# Reshaping a minibinder against a Marinomonas outer membrane protein

The starting design is a helical minibinder of 67 residues. Its target is an outer membrane protein beta-barrel domain-containing protein from an unclassified Marinomonas.

Target sequence: MNKFKVAGLAMALGLSTNLYASDFSYNYINIAMGKTDSSDIDPSSSTGDYSSISGSFIFQDALFFSLESTTYKFDAQDAETLQFGVGAFTATGSTTDLYGAVRIANSEVGAVDESGFQIDVGLRNQLTSHVGIDGRVKYHDVFDESGMGYLLAARYYPAPQLSFGVGYEYMDFNENDMNTAFANFRYNF

Starting binder sequence: MRRFSSEELADLLLAILRDMIARHREHRDEEDSFETLADFLFDLVRLFLAYESGDEEELERLRRRYA

The predicted pose of the binder on its target:
């Protein structure tokens, strides 16, 4: 199945089905920090710092805006992205949401700017009243080739508005693979 | 007055995404490539809002633009 058809279907299903009240919040501010390992391009500078600030805001029933600023800092150079997009979600069970999003991006590596986009399809599951998991696959097209990625995360909720999580992200940035392990703090509003 | 089905919504959504991807591949090196992507994102927002509100005129306008 074409990955774009899956993302489109996910967002259309969120809009076209009767929406349930979600146990998950799509109103949040999130910060994340971690380490990124870049494989296969320069063995002398393979590890860097990852950080991001992101937010999500419901603007209608099952629709949300998404904003994300991400920085990768390597010894040789930095990469930054700013992303803005729209997404939709729907419950697929009593403890699980399916969601999709389309984001446009401005990326900067050194002095070079590039425009791009990212299409996500994901699942969120509430394993317990205090523990949730999130998984998504990503497609982006920012250079001459398309790239794939995925993210897996687990979040602990000491209160409904607050969570701390850990996660792992794989991203294909043209001529290298980037693997990120991170921790996050999220405030739901 | 005729409602858009979920299949019609999905088809139009995919048409917008297809055109966005194709246009980006043709114009990724242009100075206005980000603005072009933003125009597509804005049309996605228009689609979602028109579908939620039942604005059939706007839905048909988007269909004519992309289908």
């Amino acid at each position: 199945m074409n990955k774009f058809k899956v993302a489109g279907l996910a967002m259309a299903l969120g809009l076209s089905t009767n929406l349930y009240a979600s146990d998950f919040s799509y109103n949040y501010i999130n910060i994340a920090m971690g380490k990124t390992d870049s494989s296969d391009i320069d063995p002398s500078s393979s590890t860097g710092d990852y950080s991001s600030i992101s937010g999500s805001f419901i603007f209608q029933d099952a629709l949300f805006f998404s904003l994300e600023s991400t920085t990768y800092k390597f010894d040789a150079q930095d990469a930054e992205t700013l992303q803005f997009g729209v997404g939709a979600f729907t419950a697929t069970g009593s403890t699980t949401d399916l969601y999709g999003a389309v984001r446009i991006a401005n990326s900067e590596v050194g002095a070079v700017d590039e425009s791009g986009f990212q299409i996500d399809v994901g699942l969120r599951n509430q394993l317990t009243s205090h523990v949730g998991i999130d998984g998504r696959v990503k497609y982006h097209d920012v250079f001459d080739e398309s790239g794939m990625g995925y993210l897996l995360a687990a979040r602990y909720y000491p209160a409904p508005q607050l969570s701390f999580g850990v996660g792992y992200e794989y991203m294909d940035f043209n001529e290298n693979d980037m693997n990120t392990a991170f921790a996050n703090f999220r405030y739901n509003f | 007055m005729r409602r858009f089905s979920s299949e019609e919504l999905a088809d139009l959504l995919l048409a917008i995404l297809r055109d966005m991807i194709a246009r980006h591949r043709e114009h990724r090196d242009e100075e206005d490539s980000f603005e072009t992507l933003a125009d597509f994102l804005f049309d996605l927002v228009r689609l979602f809002l028109a579908y939620e509100s039942g604005d059939e005129e706007e839905l048909e306008r988007l269909r004519r633009r992309y289908a």

All structures and effects on binding here are a model's predictions, plausible but not measured.

The binder's first helix lies against the target's N-terminal helix and reaches the strand residues Val102 and Phe117. Its second helix crosses the strands, from target Ser115 and Ile104 to Val86 and Phe59. Between these helices, binder Arg28 forms a salt bridge with target Asp141.

Each trial makes substitutions in the reference, the best design so far, and is compared with it.

## Trial 1: Phe34→Trp and Glu52→Asn

Phe34→Trp with Glu52→Asn is expected to hurt binding. In the second helix, Trp34 keeps the phenylalanine's contacts with target Ile104, Ala105 and Asn106 and its backbone hydrogen bond to Ser115, but no longer nestles against that serine. Asn52 removes a negative charge near target Asp61 and trades contact with Leu15 for Gln60. The lost packing may outweigh the relief of repulsion.

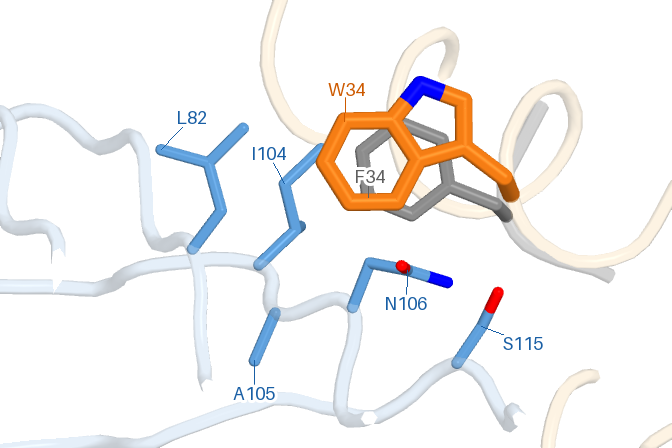
Phe34→Trp beside target Ile104, Ala105, Asn106 and Ser115, with the old side chain gray, the new one orange and target residues blue. Each close-up shows one of several predicted models, with close polar atoms joined by dashes; the description keeps to bonds found in a majority of the models.

## Trial 2: Leu9→Val, Phe34→Ile, Leu49→Met and Glu52→Gln

Together, Leu9→Val, Phe34→Ile, Leu49→Met and Glu52→Gln are predicted to be deleterious. The variant cannot be placed reliably, so its contacts are unknown. In the reference, Leu9 meets target Ala12 and Leu15, and Leu49 meets Phe59. Isoleucine may cover the strands less well than the flat ring of Phe34, but any of the four could be responsible.

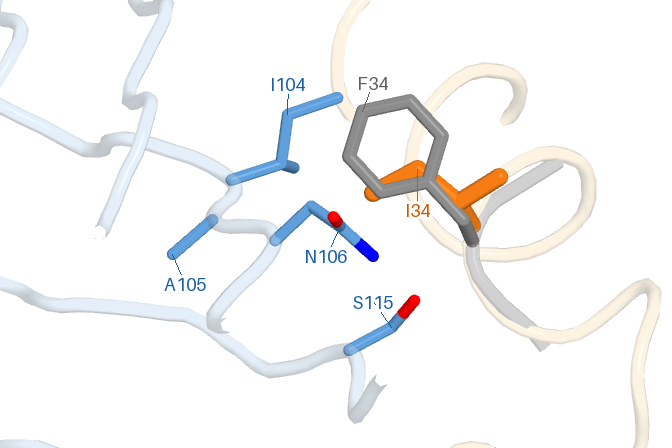
Phe34→Ile with target Ile104, Ala105, Asn106 and Ser115.

## Trial 3: Leu13→Gln and Leu37→Gln

Leu13→Gln and Leu37→Gln are expected to hurt binding severely. Leu13, in the first helix, rests against target Gly8 and Met11, while Leu37, in the second, covers Ile104, Ser115 and Gly116. The new binding arrangement is uncertain. Burying an amide without hydrogen-bond partners is costly, which could matter at either site.

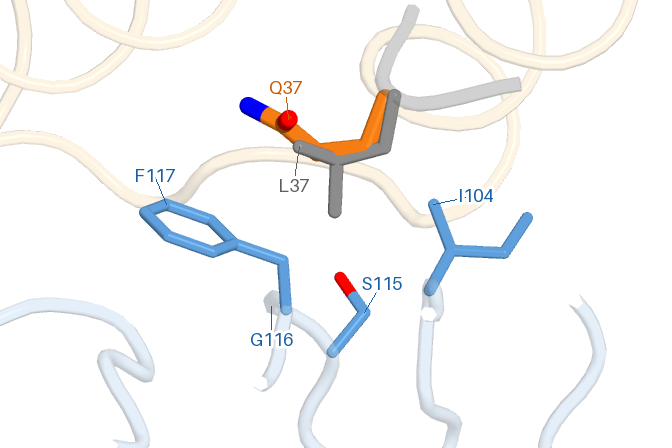
Leu37→Gln with target Ile104, Ser115, Gly116 and Phe117.

## Trial 4: Leu13→Ala and Ile21→Asn

The pair Leu13→Ala and Ile21→Asn is predicted to be strongly deleterious, and yields no dependable placement. Alanine offers much less surface to target Met11, and asparagine is polar where Ile21 leans on target Phe117. Both plausibly loosen the first helix's hydrophobic grip.

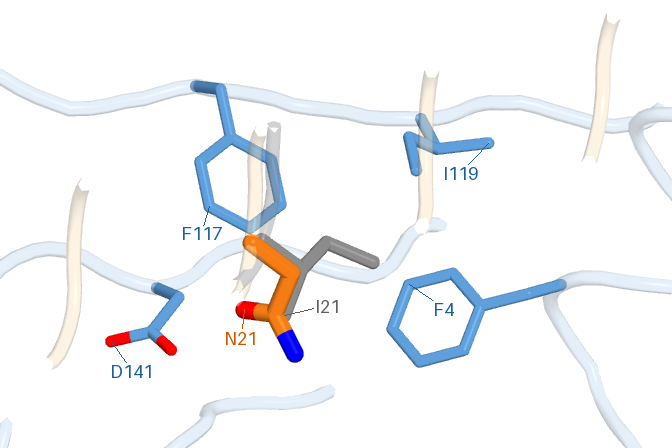
Ile21→Asn, overlaid on the earlier design's pose, with target Phe4, Phe117, Ile119 and Asp141.

## Trial 5: Ser6→Asn and Phe48→Tyr

Predicted binding suffers with Ser6→Asn and Phe48→Tyr. Ser6 only grazes target Ala12 and Ser16, whereas Phe48 sits among Leu15, Leu63 and Val86. A hydroxyl may be unwelcome in that nonpolar cluster, though the variant's position is too uncertain to confirm this.

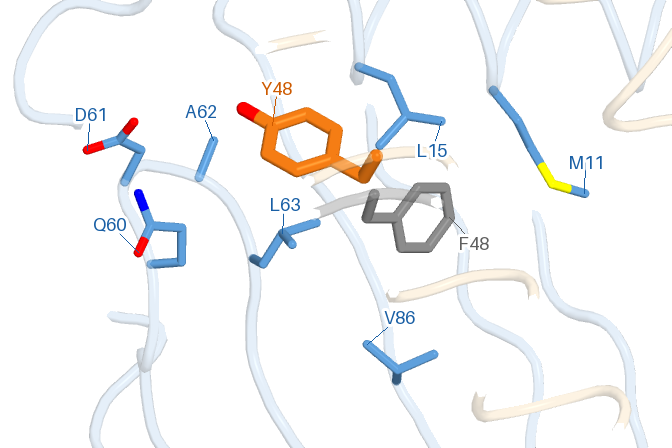
Phe48→Tyr among target Met11, Leu15, Leu63 and Val86.

## Trial 6: His24→Tyr and Leu37→Phe

Combining His24→Tyr with Leu37→Phe is expected to hurt greatly. His24, late in the first helix, hydrogen-bonds to the backbone of target Ser115 and touches Phe117 and Asp141. Both replacements add bulk near Ser115, and the model finds no convincing fit. Crowding or loss of the hydrogen bond could explain this.

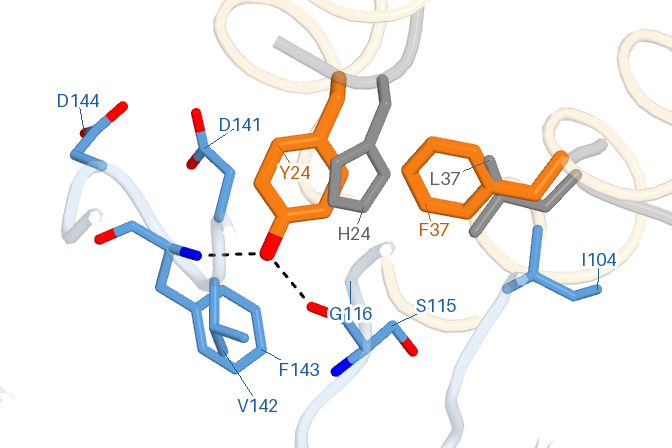
His24→Tyr and Leu37→Phe near target Ile104, Ser115, Gly116 and Asp141.

## Trial 7: Glu57→Asp

Glu57→Asp is predicted to be deleterious. Neither side chain at this third-helix position makes lasting contact with the target, so the interface offers no explanation. Aspartate's lower helix propensity is one possible cause.

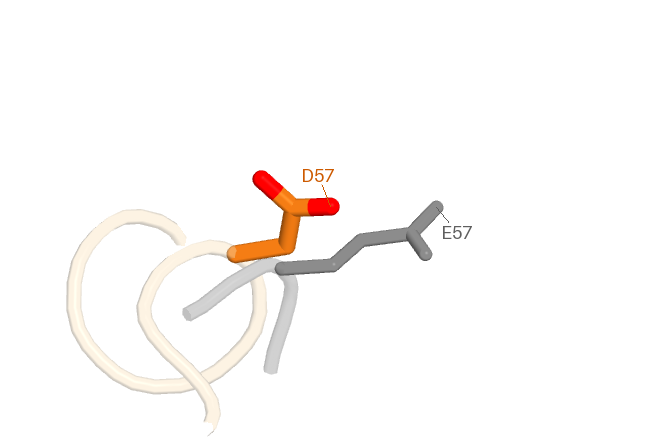
Glu57→Asp, with no target residue close enough to draw.

## Trial 8: Ala10→Ile and His24→Leu

A large loss of binding is expected from Ala10→Ile and His24→Leu, and the complex is poorly defined. Ala10 brushes target Ala12, where a branched side chain may not fit. Leucine cannot supply the hydrogen bond that His24 makes to target Ser115. Both histidine replacements so far accompany large predicted losses, but neither is tested alone.

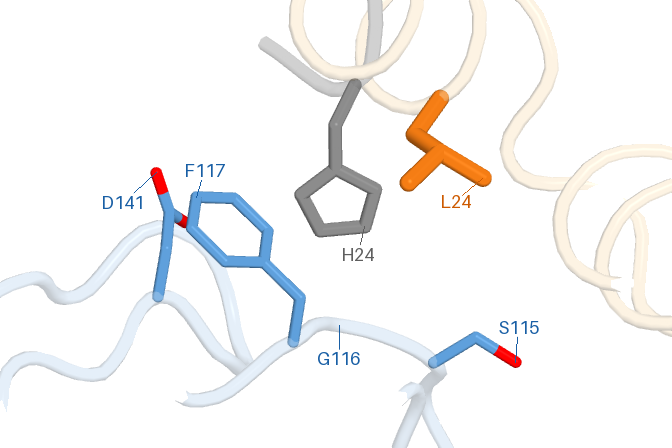
His24→Leu with target Ser115, Gly116, Phe117 and Asp141.

## Trial 9: Leu9→Ala, Phe48→Leu, Tyr51→Phe and Glu52→Gln

As a set, Leu9→Ala, Phe48→Leu, Tyr51→Phe and Glu52→Gln are expected to help, and all four enter the reference. Ala9 gives up target Ala12 and only skims Leu15. Leu48 keeps target Leu63 and Val86 but releases Leu15, which Phe51 still touches. Gln52 moves from Leu15 to Leu63 and removes the like charge beside target Asp61.

The N-terminal contacts also shift: binder Leu13 gains the target's own Leu13, and binder Leu14 gains target Met1 and Val6. Less bulk and less repulsion may let the helices settle better. No single substitution earns the credit, and Gln52 also appears in the unfavorable trial 2.

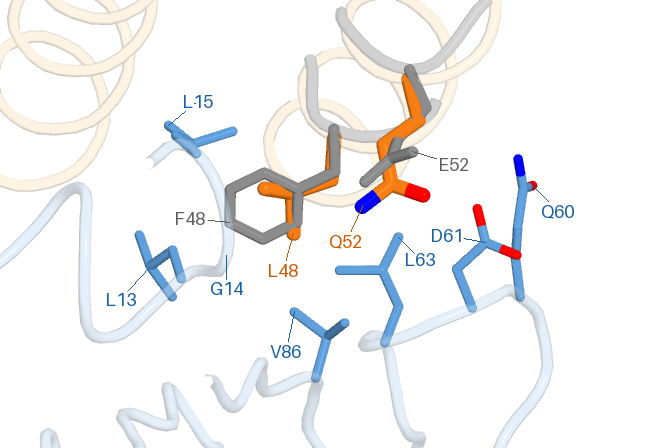
Phe48→Leu and Glu52→Gln with target Leu15, Asp61, Leu63 and Val86.

## Trial 10: Leu14→Ala

Leu14→Ala is predicted to be neutral, so the reference keeps leucine. Alanine exchanges contacts with target Met1, Val6 and Leu9 for Phe4, while binder Leu13 shifts from target Leu13 to Met11. The target's N-terminal segment seems able to rest against the binder in several ways.

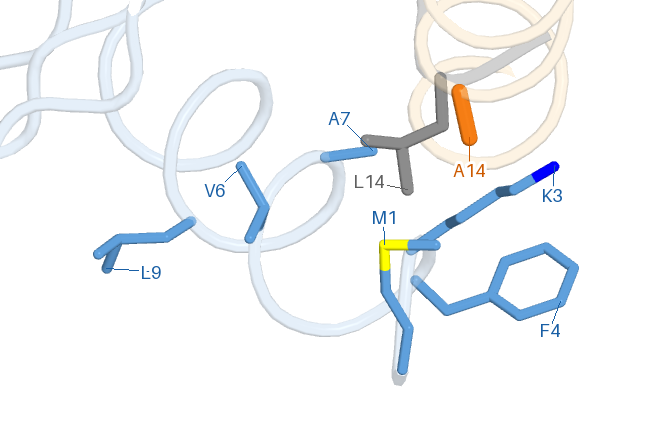
Leu14→Ala with target Met1, Phe4, Val6 and Leu9.

## Trial 11: Ser53→Asn

On its own, Ser53→Asn is predicted to be beneficial. Serine, near the end of the second helix, has no persistent partner on the target. The longer asparagine reaches target Gln60 and forms a hydrogen bond, a likely source of the gain because amides can both donate and accept such bonds. Asn53 is carried forward.

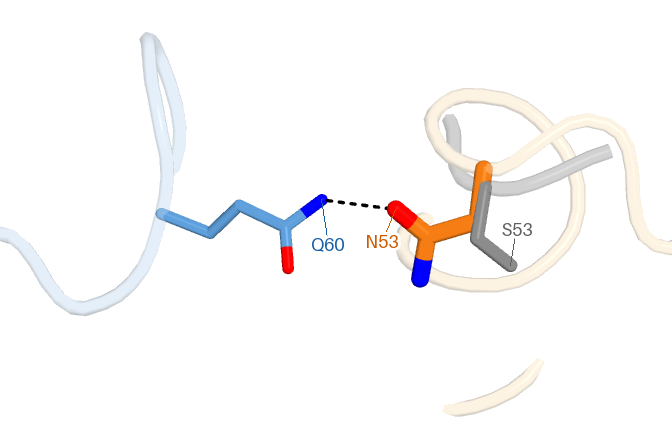
Ser53→Asn beside target Gln60.

## Trial 12: Ser5→Thr

With Ser5→Thr, binding is expected to stay about the same. This loop position engages the target with neither side chain, so the extra methyl group presumably has little to act on. The reference retains serine.

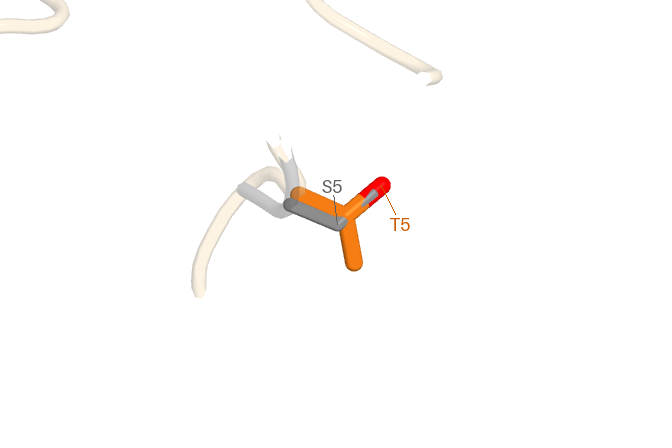
Ser5→Thr, with no target residue within drawing range.

## Trial 13: Met20→Ile, Arg28→Tyr, Leu48→Ala and Leu49→Tyr

Met20→Ile, Arg28→Tyr, Leu48→Ala and Leu49→Tyr are predicted to be highly deleterious together. In the reference, Met20 touches target Phe117 and Arg28 forms salt bridges with Asp141 and Asp144. Leu48 meets target Met11, Leu63 and Val86, and Leu49 meets Phe59, Gln60 and Leu63.

No trustworthy arrangement emerges for the variant. Losing the positive charge and most of the side chain at position 48 are both plausible causes, as is a poorer fit at the other two sites.

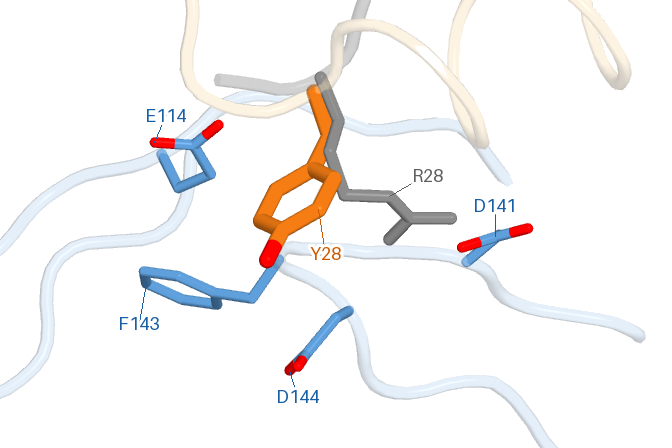
Arg28→Tyr with target Glu114, Asp141, Phe143 and Asp144.

## Trial 14: Leu17→Met and Arg25→Thr

Leu17→Met plus Arg25→Thr is expected to hurt substantially. In the first helix, Met17 preserves the leucine's contacts with target Val102 and Ile119. The short Thr25 loses the arginine's hydrogen bond to target Tyr139 and finds no other partner. That is the visible loss, although methionine's flexibility could also carry a cost.

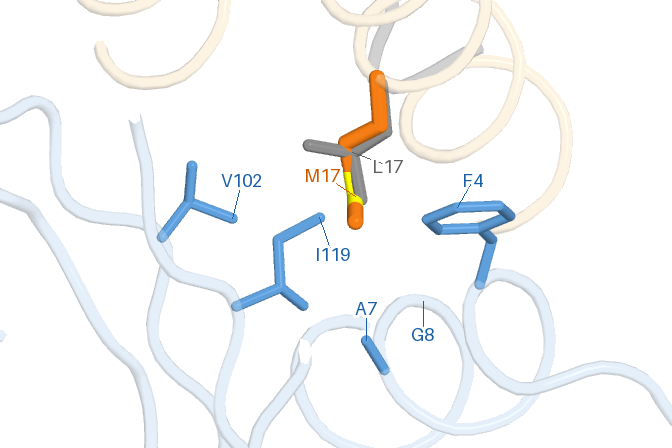
Leu17→Met with target Phe4, Ala7, Val102 and Ile119.

## Trial 15: Arg25→Tyr and Leu37→Val

For Arg25→Tyr and Leu37→Val, the predicted effect is strongly deleterious, with the docking left unresolved. Tyrosine may not reproduce the arginine's bond to target Tyr139. Valine is shorter than leucine and less suited to a helix, and may leave a gap over target Ile104 and Gly116.

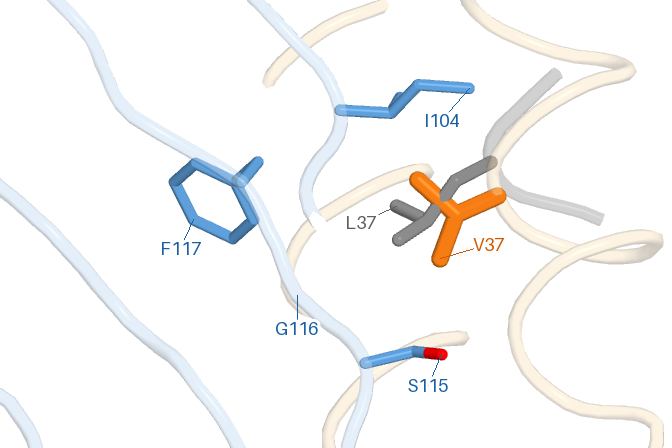
Leu37→Val with target Ile104, Ser115, Gly116 and Phe117.

## Trial 16: Leu17→Met, Ser33→His, Leu37→Asn and Phe51→Val

The combination of Leu17→Met, Ser33→His, Leu37→Asn and Phe51→Val is expected to hurt badly. Ser33 hydrogen-bonds to target Ser115 in the reference, and Phe51 leans against Leu15. The variant has no well-supported binding mode to compare.

Polar, larger and smaller replacements for Leu37 have now all accompanied large predicted losses. This suggests a need for leucine's shape as well as its hydrophobicity, though other substitutions are present each time.

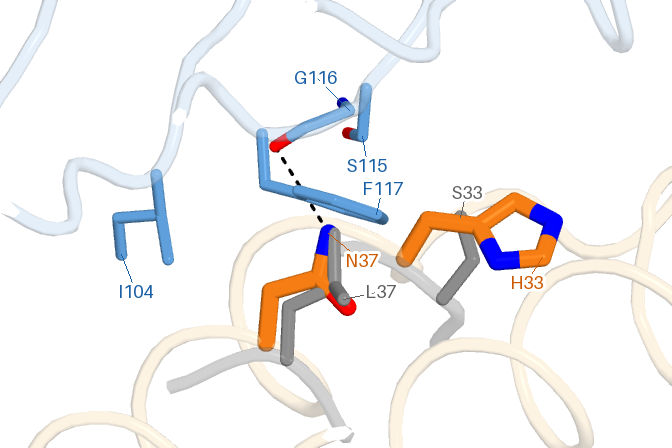
Leu37→Asn and Ser33→His near target Ile104, Ser115, Gly116 and Phe117.

## Trial 17: Leu13→Tyr and Val45→Thr

Leu13→Tyr with Val45→Thr is predicted to be beneficial, and both join the reference. Tyr13 keeps target Met11 and extends to Val102, spanning the target's helix and strands. Thr45, similar in shape to valine, keeps target Val86 and adds Phe59, while binder Leu48 loses Val86.

A preference for a large hydrophobic surface at position 13 would also fit the glutamine and alanine results, but the contribution of Thr45 cannot be separated.

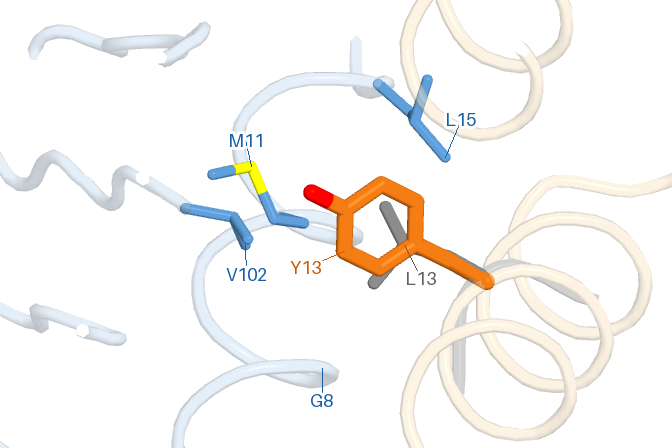
Leu13→Tyr with target Gly8, Met11, Leu15 and Val102.

## The final design

The best design overall comes from trial 17. It carries Leu9→Ala, Leu13→Tyr, Val45→Thr, Phe48→Leu, Tyr51→Phe, Glu52→Gln and Ser53→Asn, and is predicted to bind far better than the start. In its confidently modelled interface, both Gln52 and Asn53 hydrogen-bond to target Gln60.

Final binder sequence: MRRFSSEEAADLYLAILRDMIARHREHRDEEDSFETLADFLFDLTRLLLAFQNGDEEELERLRRRYA

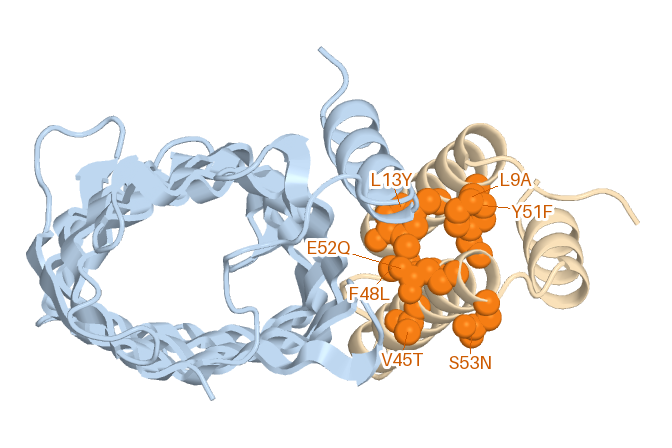
The whole final complex, with the target pale blue, the binder pale orange and the side chains that differ from the start as orange spheres.

## What this target wants from a binder

The predictions favor a broad hydrophobic face. On the binder's first helix, Tyr13 and Leu17 cover target Val102, with Tyr13 also reaching Met11, while Met20 and Ile21 meet Phe117. On the second, Phe34, Leu37 and Leu41 surround target Ile104, and Leu48, Leu49 and Phe51 cover the region of Leu15, Phe59 and Leu63.

Polar side chains are favored where they have partners: binder His24 and Ser33 at target Ser115, Arg25 at Tyr139, and Arg28 at Asp141 and Asp144. Neutral amides at binder positions 52 and 53 suit target Gln60, and Asn53 is the only gain isolated by a single substitution.

The predictions discourage replacing binder Leu37, removing the polar anchors at 24, 25 and 28, or stripping hydrophobic surface from 13 and 21. An acid facing target Asp61 may also be best avoided. These cautions rest on combined substitutions, whereas single changes show that positions 5 and 14 have some latitude and that Asp57 is disfavored even away from the interface.